# Reading a minibinder interface on a YkgJ family protein, swap by swap

The target is a YkgJ family cysteine cluster protein from Chloroflexota, possibly a single domain of it: MTSPDETGQSAANLLCKACGLCCSGHLFIWVKLRPAELDPAQALGMQVYRSDPSQRGFNQPCPLWLGQCTIYTSKNYPHACRAYKCKLLKEVIAEKTTLPDSLTAIEQTKNMIRELEPLLPALPNPNFRERLVARIERPQDFAEMQASAAEFGQKAAALLDVYEKIFGVNDLLEKP

The starting minibinder has 63 residues: SILELVKKAKFKTDEDVIELRRLLRFRRDILNADIDDEDNPDVRDFKEAKKLFLKMAKEYRAQ

Predicted complex (target, then binder):
Amino acid sequence: MTSPDETGQSAANLLCKACGLCCSGHLFIWVKLRPAELDPAQALGMQVYRSDPSQRGFNQPCPLWLGQCTIYTSKNYPHACRAYKCKLLKEVIAEKTTLPDSLTAIEQTKNMIRELEPLLPALPNPNFRERLVARIERPQDFAEMQASAAEFGQKAAALLDVYEKIFGVNDLLEKP
Amino acid sequence: SILELVKKAKFKTDEDVIELRRLLRFRRDILNADIDDEDNPDVRDFKEAKKLFLKMAKEYRAQ
Repeated sequence: MTSPDETGQSAANLLCKACGLCCSGHLFIWVKLRPAELDPAQALGMQVYRSDPSQRGFNQPCPLWLGQCTIYTSKNYPHACRAYKCKLLKEVIAEKTTLPDSLTAIEQTKNMIRELEPLLPALPNPNFRERLVARIERPQDFAEMQASAAEFGQKAAALLDVYEKIFGVNDLLEKP
Repeated sequence: SILELVKKAKFKTDEDVIELRRLLRFRRDILNADIDDEDNPDVRDFKEAKKLFLKMAKEYRAQ
């Protein structure tokens, strides 16, 4: 007697497999690495920063995110990646929300990101979050984009609200 | 500690606020996976620093 369709029983694994917002640089800009993780991460293809003990890690988007984490089962999977649980993931684990509702929230967030992408400046660092915050904090540096300023402001504020309320990520910006 | 840094901050220009916010975001990203470990004194330090920073930044903007 076997229950049908019990493969992939962890709602948490299904959620993170579908999400990717951390690894792709939408929620954060880099991942902290322990000293012993530096050489293995570099060998896997990450650009590792080593020189300042408080800044050891690699930048996001992670080059090993290819629509899913390609090193999830590796013994070289970083501690920070294994240990981090965003607010949405914690609420699914605690059964405070359902997997279907959480997947819907992720898709709505991705739609908001897609709408914002053409409104972000091109920067040497291609990280989405870095580009978003740069335009919010220093709008005068992007004066040539003034025609989209009202649209950007509304969509950016909405996305930051979702980051905080759904994912538990706060960029420390004051509300107007 | 980052809390002590925030306590000593003086906001004379918008750049002062932006630079301290950047340091705090960087500190948060360093804590990353540990951010909910309430037994970690660095996490408690960061959370107090965040609370104080937001209050100070709001007061600066209100001037």

The site on the target includes an aromatic patch around Phe28, Trp30 and Tyr84, a charged stretch carrying Arg129, Glu137 and Arg138, and a loop that includes Asp171, Leu172 and Glu174. The binder lays its second helix across this surface, while its third helix meets the loop.

The structures are predictions, and every verdict on binding is computed from them rather than measured. Each design makes one swap in the parent sequence, meaning the best sequence so far, and is compared with it.

## 1. Ile30Tyr

Ile30Tyr leaves predicted binding essentially unchanged. Isoleucine, on the binder's second helix, rests against target Trp30. Tyrosine keeps that contact and reaches target Lys32 and Ser54 as well, but the wider footprint brings no clear benefit, so isoleucine stays.

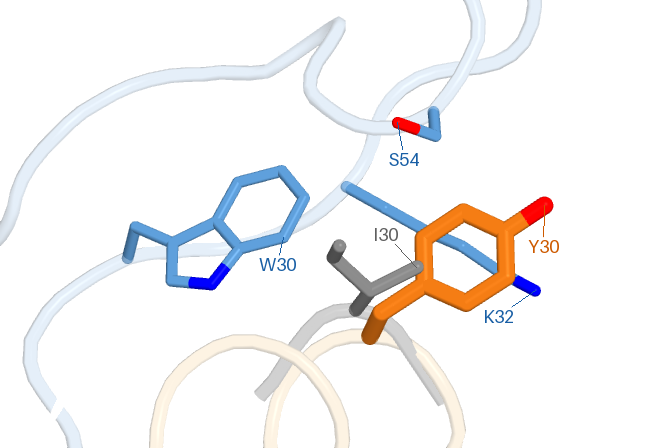
Ile30Tyr beside target Trp30, Lys32 and Ser54, with the old side chain in gray, the new one in orange and target residues in blue. Only one of the repeated predictions is pictured each time, with dashes for its possible hydrogen bonds; the discussion ignores those that don't recur across predictions.

## 2. Ile18Asn

The Ile18Asn design ranks worse. Early in the second helix, isoleucine lies against target Glu137 and Arg138, charged residues whose carbon stems can support nonpolar packing. Polar asparagine may suit that surface poorly, though the variant has no reliable pose to confirm this.

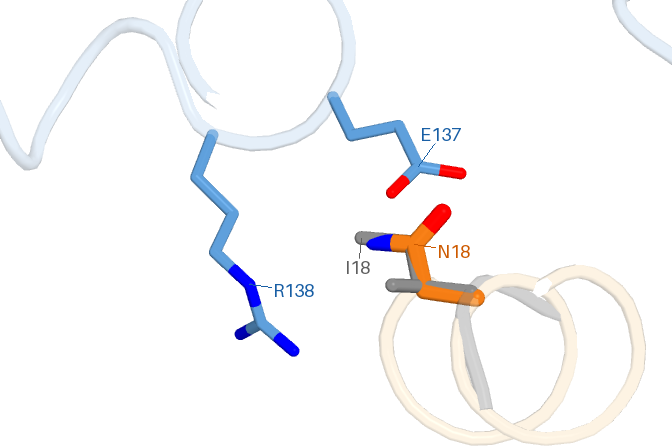
Ile18Asn laid onto the parent sequence's pose, near target Glu137 and Arg138.

## 3. Arg25Ser

Computed binding goes down sharply with Arg25Ser. From the middle of the second helix, arginine forms a salt bridge with target Glu137 and leans on Asp171, despite the nearby positive charge of target Arg129. The variant cannot be placed with confidence, but serine plausibly lacks both the reach and the charge for this job.

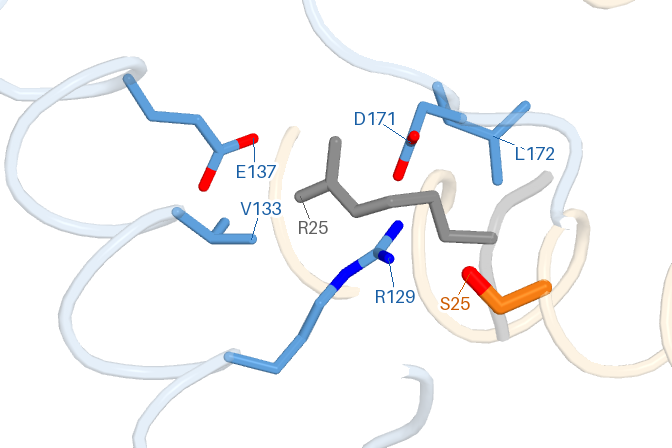
Arg25Ser with target Arg129, Val133, Glu137, Asp171 and Leu172.

## 4. Ile18Lys

Ile18Lys is predicted to weaken binding. Lysine could in principle pair with target Glu137, yet it finds no stable partner, and isoleucine's packing is gone. Nearby salt bridges also rearrange: binder Arg22 replaces binder Arg21 on target Glu137, and binder Glu15 loses target Arg138.

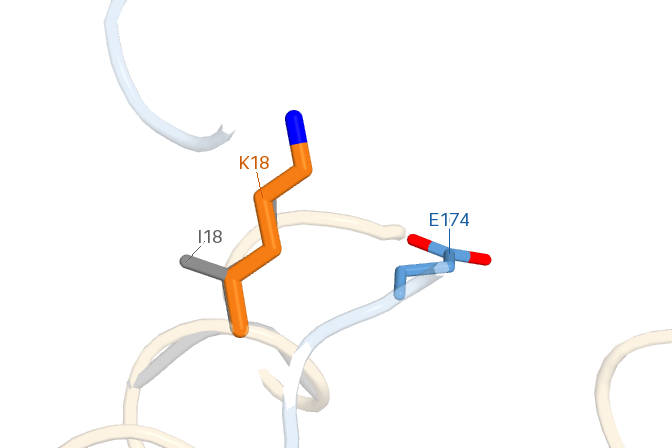
Ile18Lys with target Glu174, the old binder laid onto the new pose.

## 5. Arg21Leu

With Arg21Leu, predicted binding is greatly reduced. This second-helix arginine ties two parts of the target together, forming salt bridges with Glu137 and Glu174. It also hydrogen-bonds to the backbone of target Leu172 and nestles against Leu172 and Leu173. Leucine can make none of those polar links, a likely cause of the drop, although its pose is uncertain.

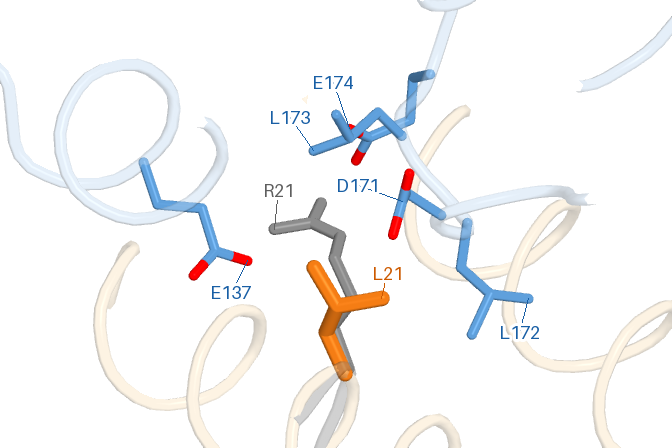
Arg21Leu laid onto the parent sequence's pose, with target Glu137 and Asp171 through Glu174.

## 6. Ile30Met

Ile30Met ranks about level with the parent sequence and is not kept. Like tyrosine, flexible methionine holds on to target Trp30 and extends to target Lys32 and Ser54. Three different shapes fare alike here, suggesting a position that tolerates a range of sizeable, largely nonpolar side chains.

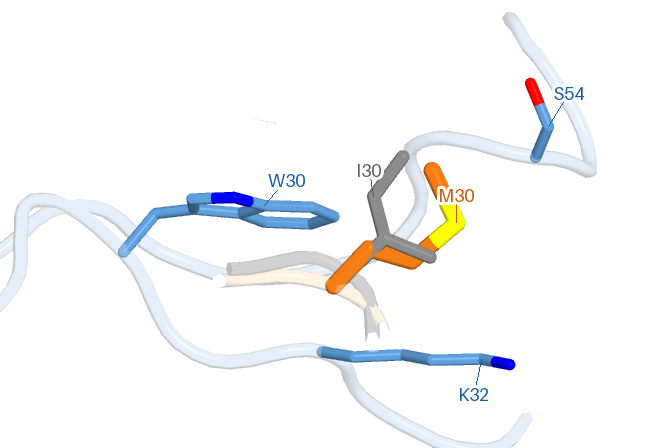
Ile30Met alongside target Trp30, Lys32 and Ser54.

## 7. Phe26Glu

Phe26Glu sends computed binding down. The phenylalanine ring, on the second helix, sits against target Trp30 and Gln55, whereas glutamate only grazes Gln55. Salt bridges from binder Arg22 to target Glu130 and from binder Asp29 to target Arg129 also disappear. A charged group seems a poor substitute for a ring beside tryptophan.

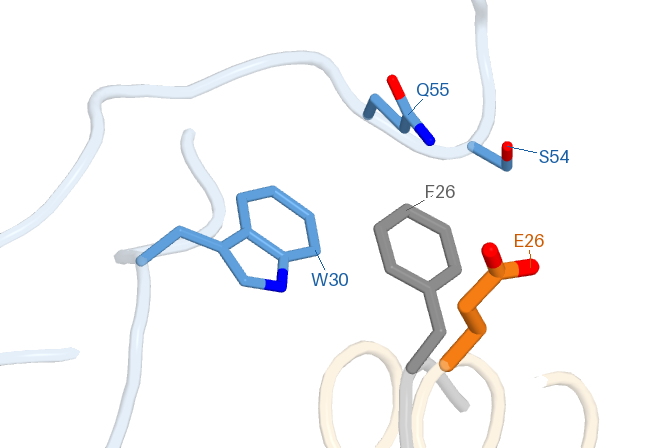
Phe26Glu facing target Trp30, Ser54 and Gln55.

## 8. Arg21Trp

Arg21Trp ranks far worse. Tryptophan offers bulk and a hydrogen-bond donor, but no positive charge for target Glu137 and Glu174. No dependable pose emerges, so it remains an inference that size cannot replace arginine's salt bridges.

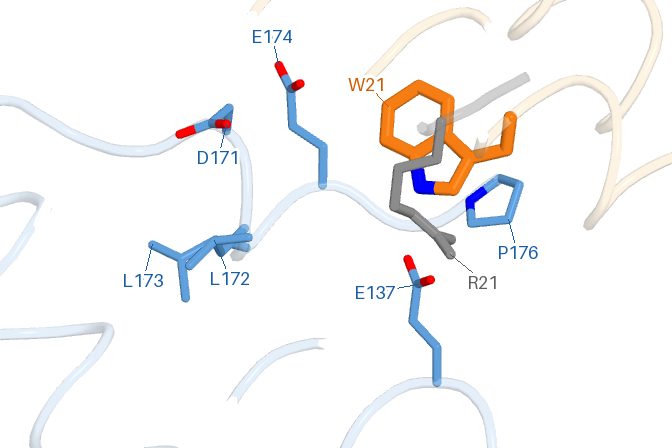
Arg21Trp with target Glu137, Asp171 through Glu174, and Pro176.

## 9. Ile18Val

Predicted binding is reduced by Ile18Val. One carbon smaller than isoleucine, valine still touches target Glu137 but no longer reaches Arg138, and binder Arg22 loses its salt bridge to target Glu130. Being nonpolar and branched is apparently not enough here.

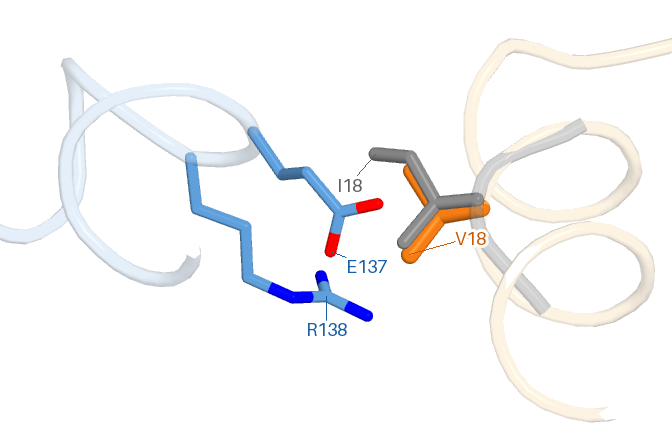
Ile18Val next to target Glu137 and Arg138.

## 10. Arg21Val

The Arg21Val swap is predicted to weaken binding severely. Short, uncharged valine has no way to link target Glu137 and Glu174 as arginine does. Its placement is unresolved, but the result fits the reading suggested by leucine and tryptophan.

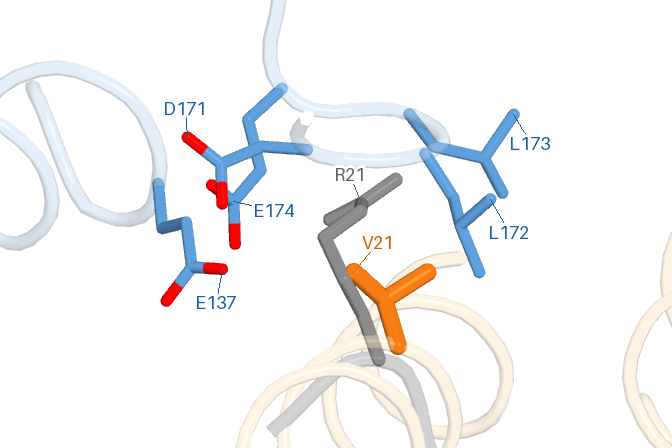
Arg21Val near target Glu137 and Asp171 through Glu174.

## 11. Ala57Leu

Ala57Leu ranks better and becomes the parent sequence. On the third helix, both alanine and leucine contact target Glu174. With leucine present, binder Arg61, one turn along, gains packing and a salt bridge with that glutamate, and binder Arg21 adds packing against target Glu137. The larger side chain may help seat this end of the interface.

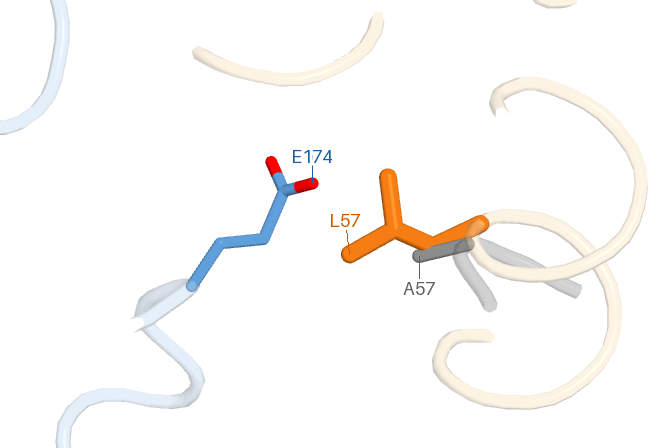
Ala57Leu beside target Glu174.

## 12. Lys50Leu

Computed binding holds roughly steady with Lys50Leu, so lysine stays. Either side chain reaches from the third helix to target Leu172. Binder Arg28 gains links to target Asn170 and Asp171, while target Leu172 loses its hydrogen bond from binder Arg21 and its packing with binder Phe53 and Leu54. The gains and losses may cancel.

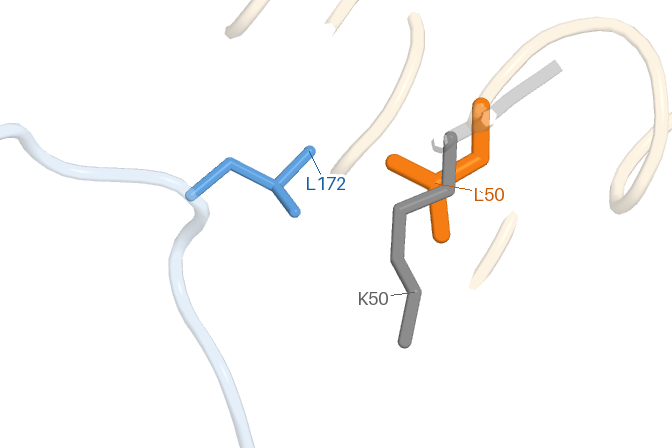
Lys50Leu against target Leu172.

## 13. Arg28Tyr

Predicted binding is reduced when Arg28Tyr is introduced. In the parent sequence, this second-helix arginine merely brushes target Gly168 and Val169. Tyrosine presses against both and hydrogen-bonds to the Gly168 backbone, so the contacts do not explain the decline. Losing a positive charge near target Asp171 is one possibility.

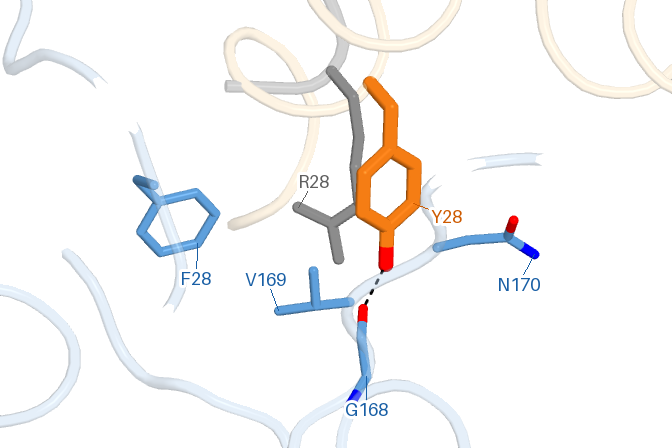
Arg28Tyr with target Phe28, Gly168, Val169 and Asn170.

## 14. Arg28Val

Arg28Val ranks much worse. Valine meets target Leu172 instead of Gly168 and Val169, and the binder shifts on the site. Binder Arg25 leaves target Asp171 and picks up target Ile29 and Glu130, while binder Ala33 loses target Ala83. Even a lightly engaged arginine may help hold the helix in position.

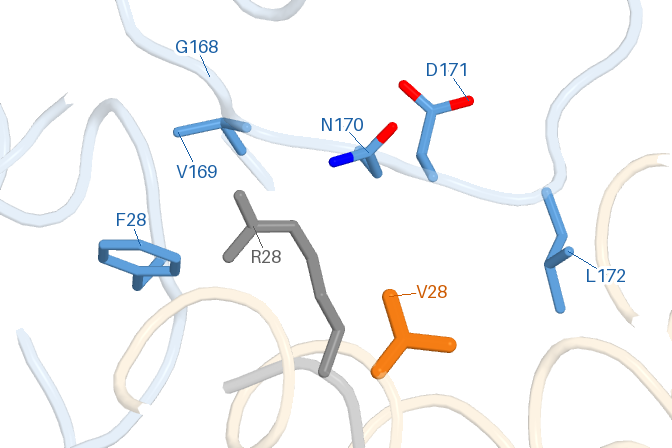
Arg28Val with target Phe28 and Gly168 through Leu172.

## 15. Ile18Leu

Computed binding goes down with Ile18Leu. Leucine touches the same target residues, Glu137 and Arg138, although binder Arg21 loses its packing on Glu137 and other contacts form farther along the helix. These changes give no clear explanation, but together with the earlier swaps they suggest that isoleucine's particular shape matters.

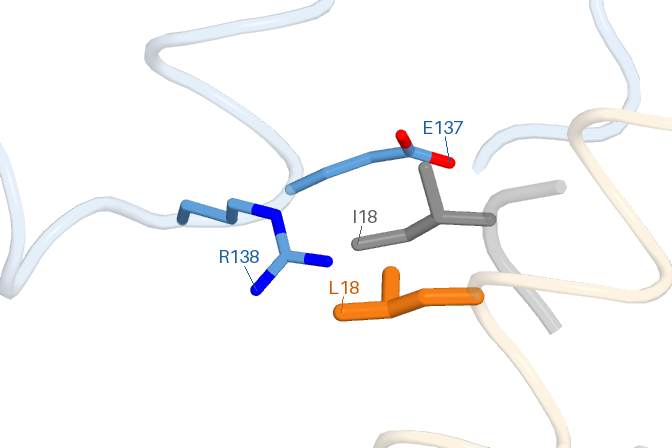
Ile18Leu beside target Glu137 and Arg138.

## 16. Arg25Asn

Arg25Asn is predicted to weaken binding greatly. Asparagine stays against target Asp171 and hydrogen-bonds to its backbone, but the salt bridge to target Glu137 is gone. The pose moves, and binder Asp29 loses its pairing with target Arg129. As with serine, a short polar group seems unable to replace a long, positive one.

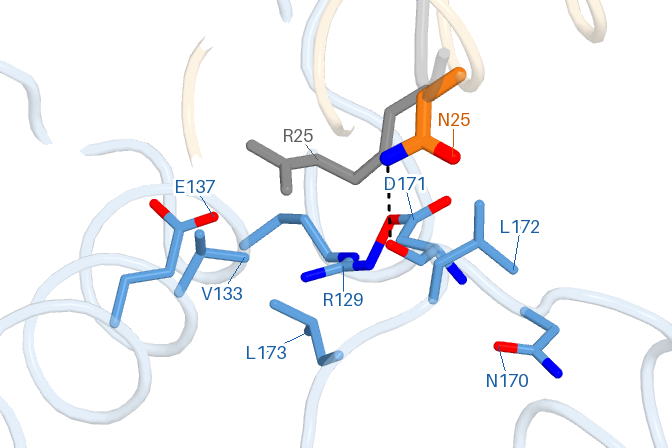
Arg25Asn with target Arg129, Val133, Glu137 and Asn170 through Leu173.

## 17. Arg21Asn

With Arg21Asn, computed binding goes down steeply. Asparagine preserves the hydrogen bond to the target's Leu172 backbone but gives up arginine's packing and its salt bridges to target Glu137 and Glu174. The backbone bond alone appears insufficient, even with binder Arg28 now pairing with target Asp171.

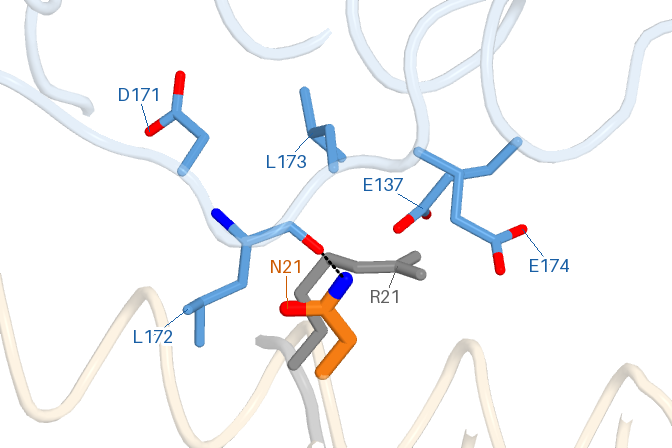
Arg21Asn alongside target Glu137 and Asp171 through Glu174.

## 18. Asn32Gln

Predicted binding is improved by Asn32Gln, which joins Ala57Leu in the parent sequence. Near the end of the second helix, asparagine touches only target Tyr84. Glutamine, one carbon longer, reaches target Phe28 too. Binder Arg28 also gains contact with that ring and a hydrogen bond to the target's Asn170 backbone, which may help outweigh packing lost at target Ala83 and Glu174.

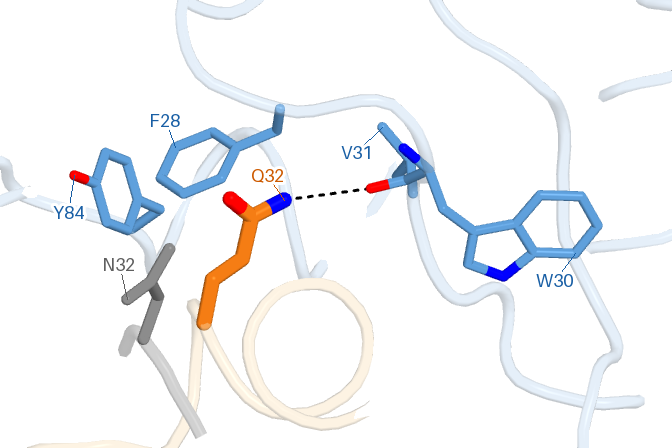
Asn32Gln among target Phe28, Trp30, Val31 and Tyr84.

## 19. Gln32Lys

Gln32Lys is predicted to strengthen binding and is carried forward. Lysine keeps glutamine's contacts with target Phe28 and Tyr84 and adds a hydrogen bond to the backbone of target Trp30, while binder Ala33 regains target Ala83. Its long carbon chain probably suits the rings while delivering an amino group to the backbone.

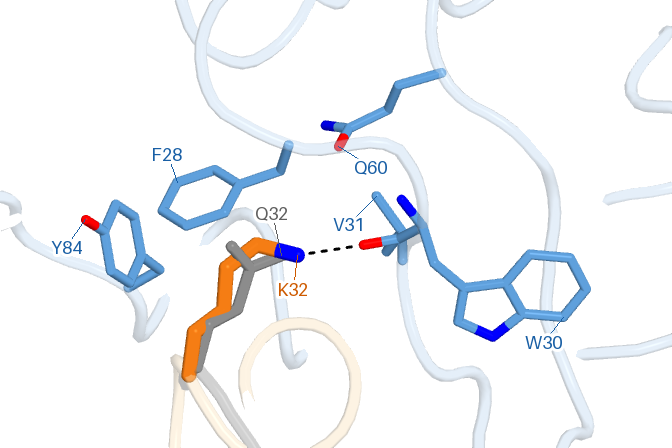
Gln32Lys among target Phe28, Trp30, Val31, Gln60 and Tyr84.

## The resulting binder

The best design overall is the starting sequence with Asn32Lys + Ala57Leu: SILELVKKAKFKTDEDVIELRRLLRFRRDILKADIDDEDNPDVRDFKEAKKLFLKMLKEYRAQ

It ranks far better than the start, and its interface is predicted with confidence.

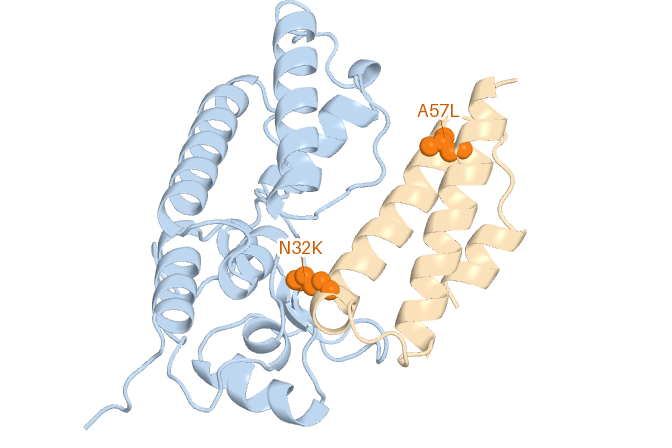
The whole final complex, with the target in pale blue, the binder in pale orange and side chains that differ from the start as orange spheres.

## What this target wants

The predictions favor arginine at binder positions 21 and 25 above all. Both pair with target Glu137, and Arg21 also reaches target Glu174. Every replacement tried, all of them uncharged, ranks far worse. Around this core, the models prefer binder Ile18 against target Glu137 and Arg138, binder Phe26 against target Trp30, and binder Arg28, which ends up paired with target Asp171.

The predicted gains come from longer side chains on either side of the core: lysine at binder position 32, lying against aromatic rings and bonding to the target backbone, and leucine at position 57, beside target Glu174. Binder positions 30 and 50 accept the swaps tried without benefit.

The predictions argue against removing the central arginines, putting an acid in place of the binder's Phe26 ring, or assuming that valine or leucine can stand in for its Ile18. They also caution against chasing extra contacts, since tyrosine adds them at binder positions 28 and 30 and improves computed binding at neither.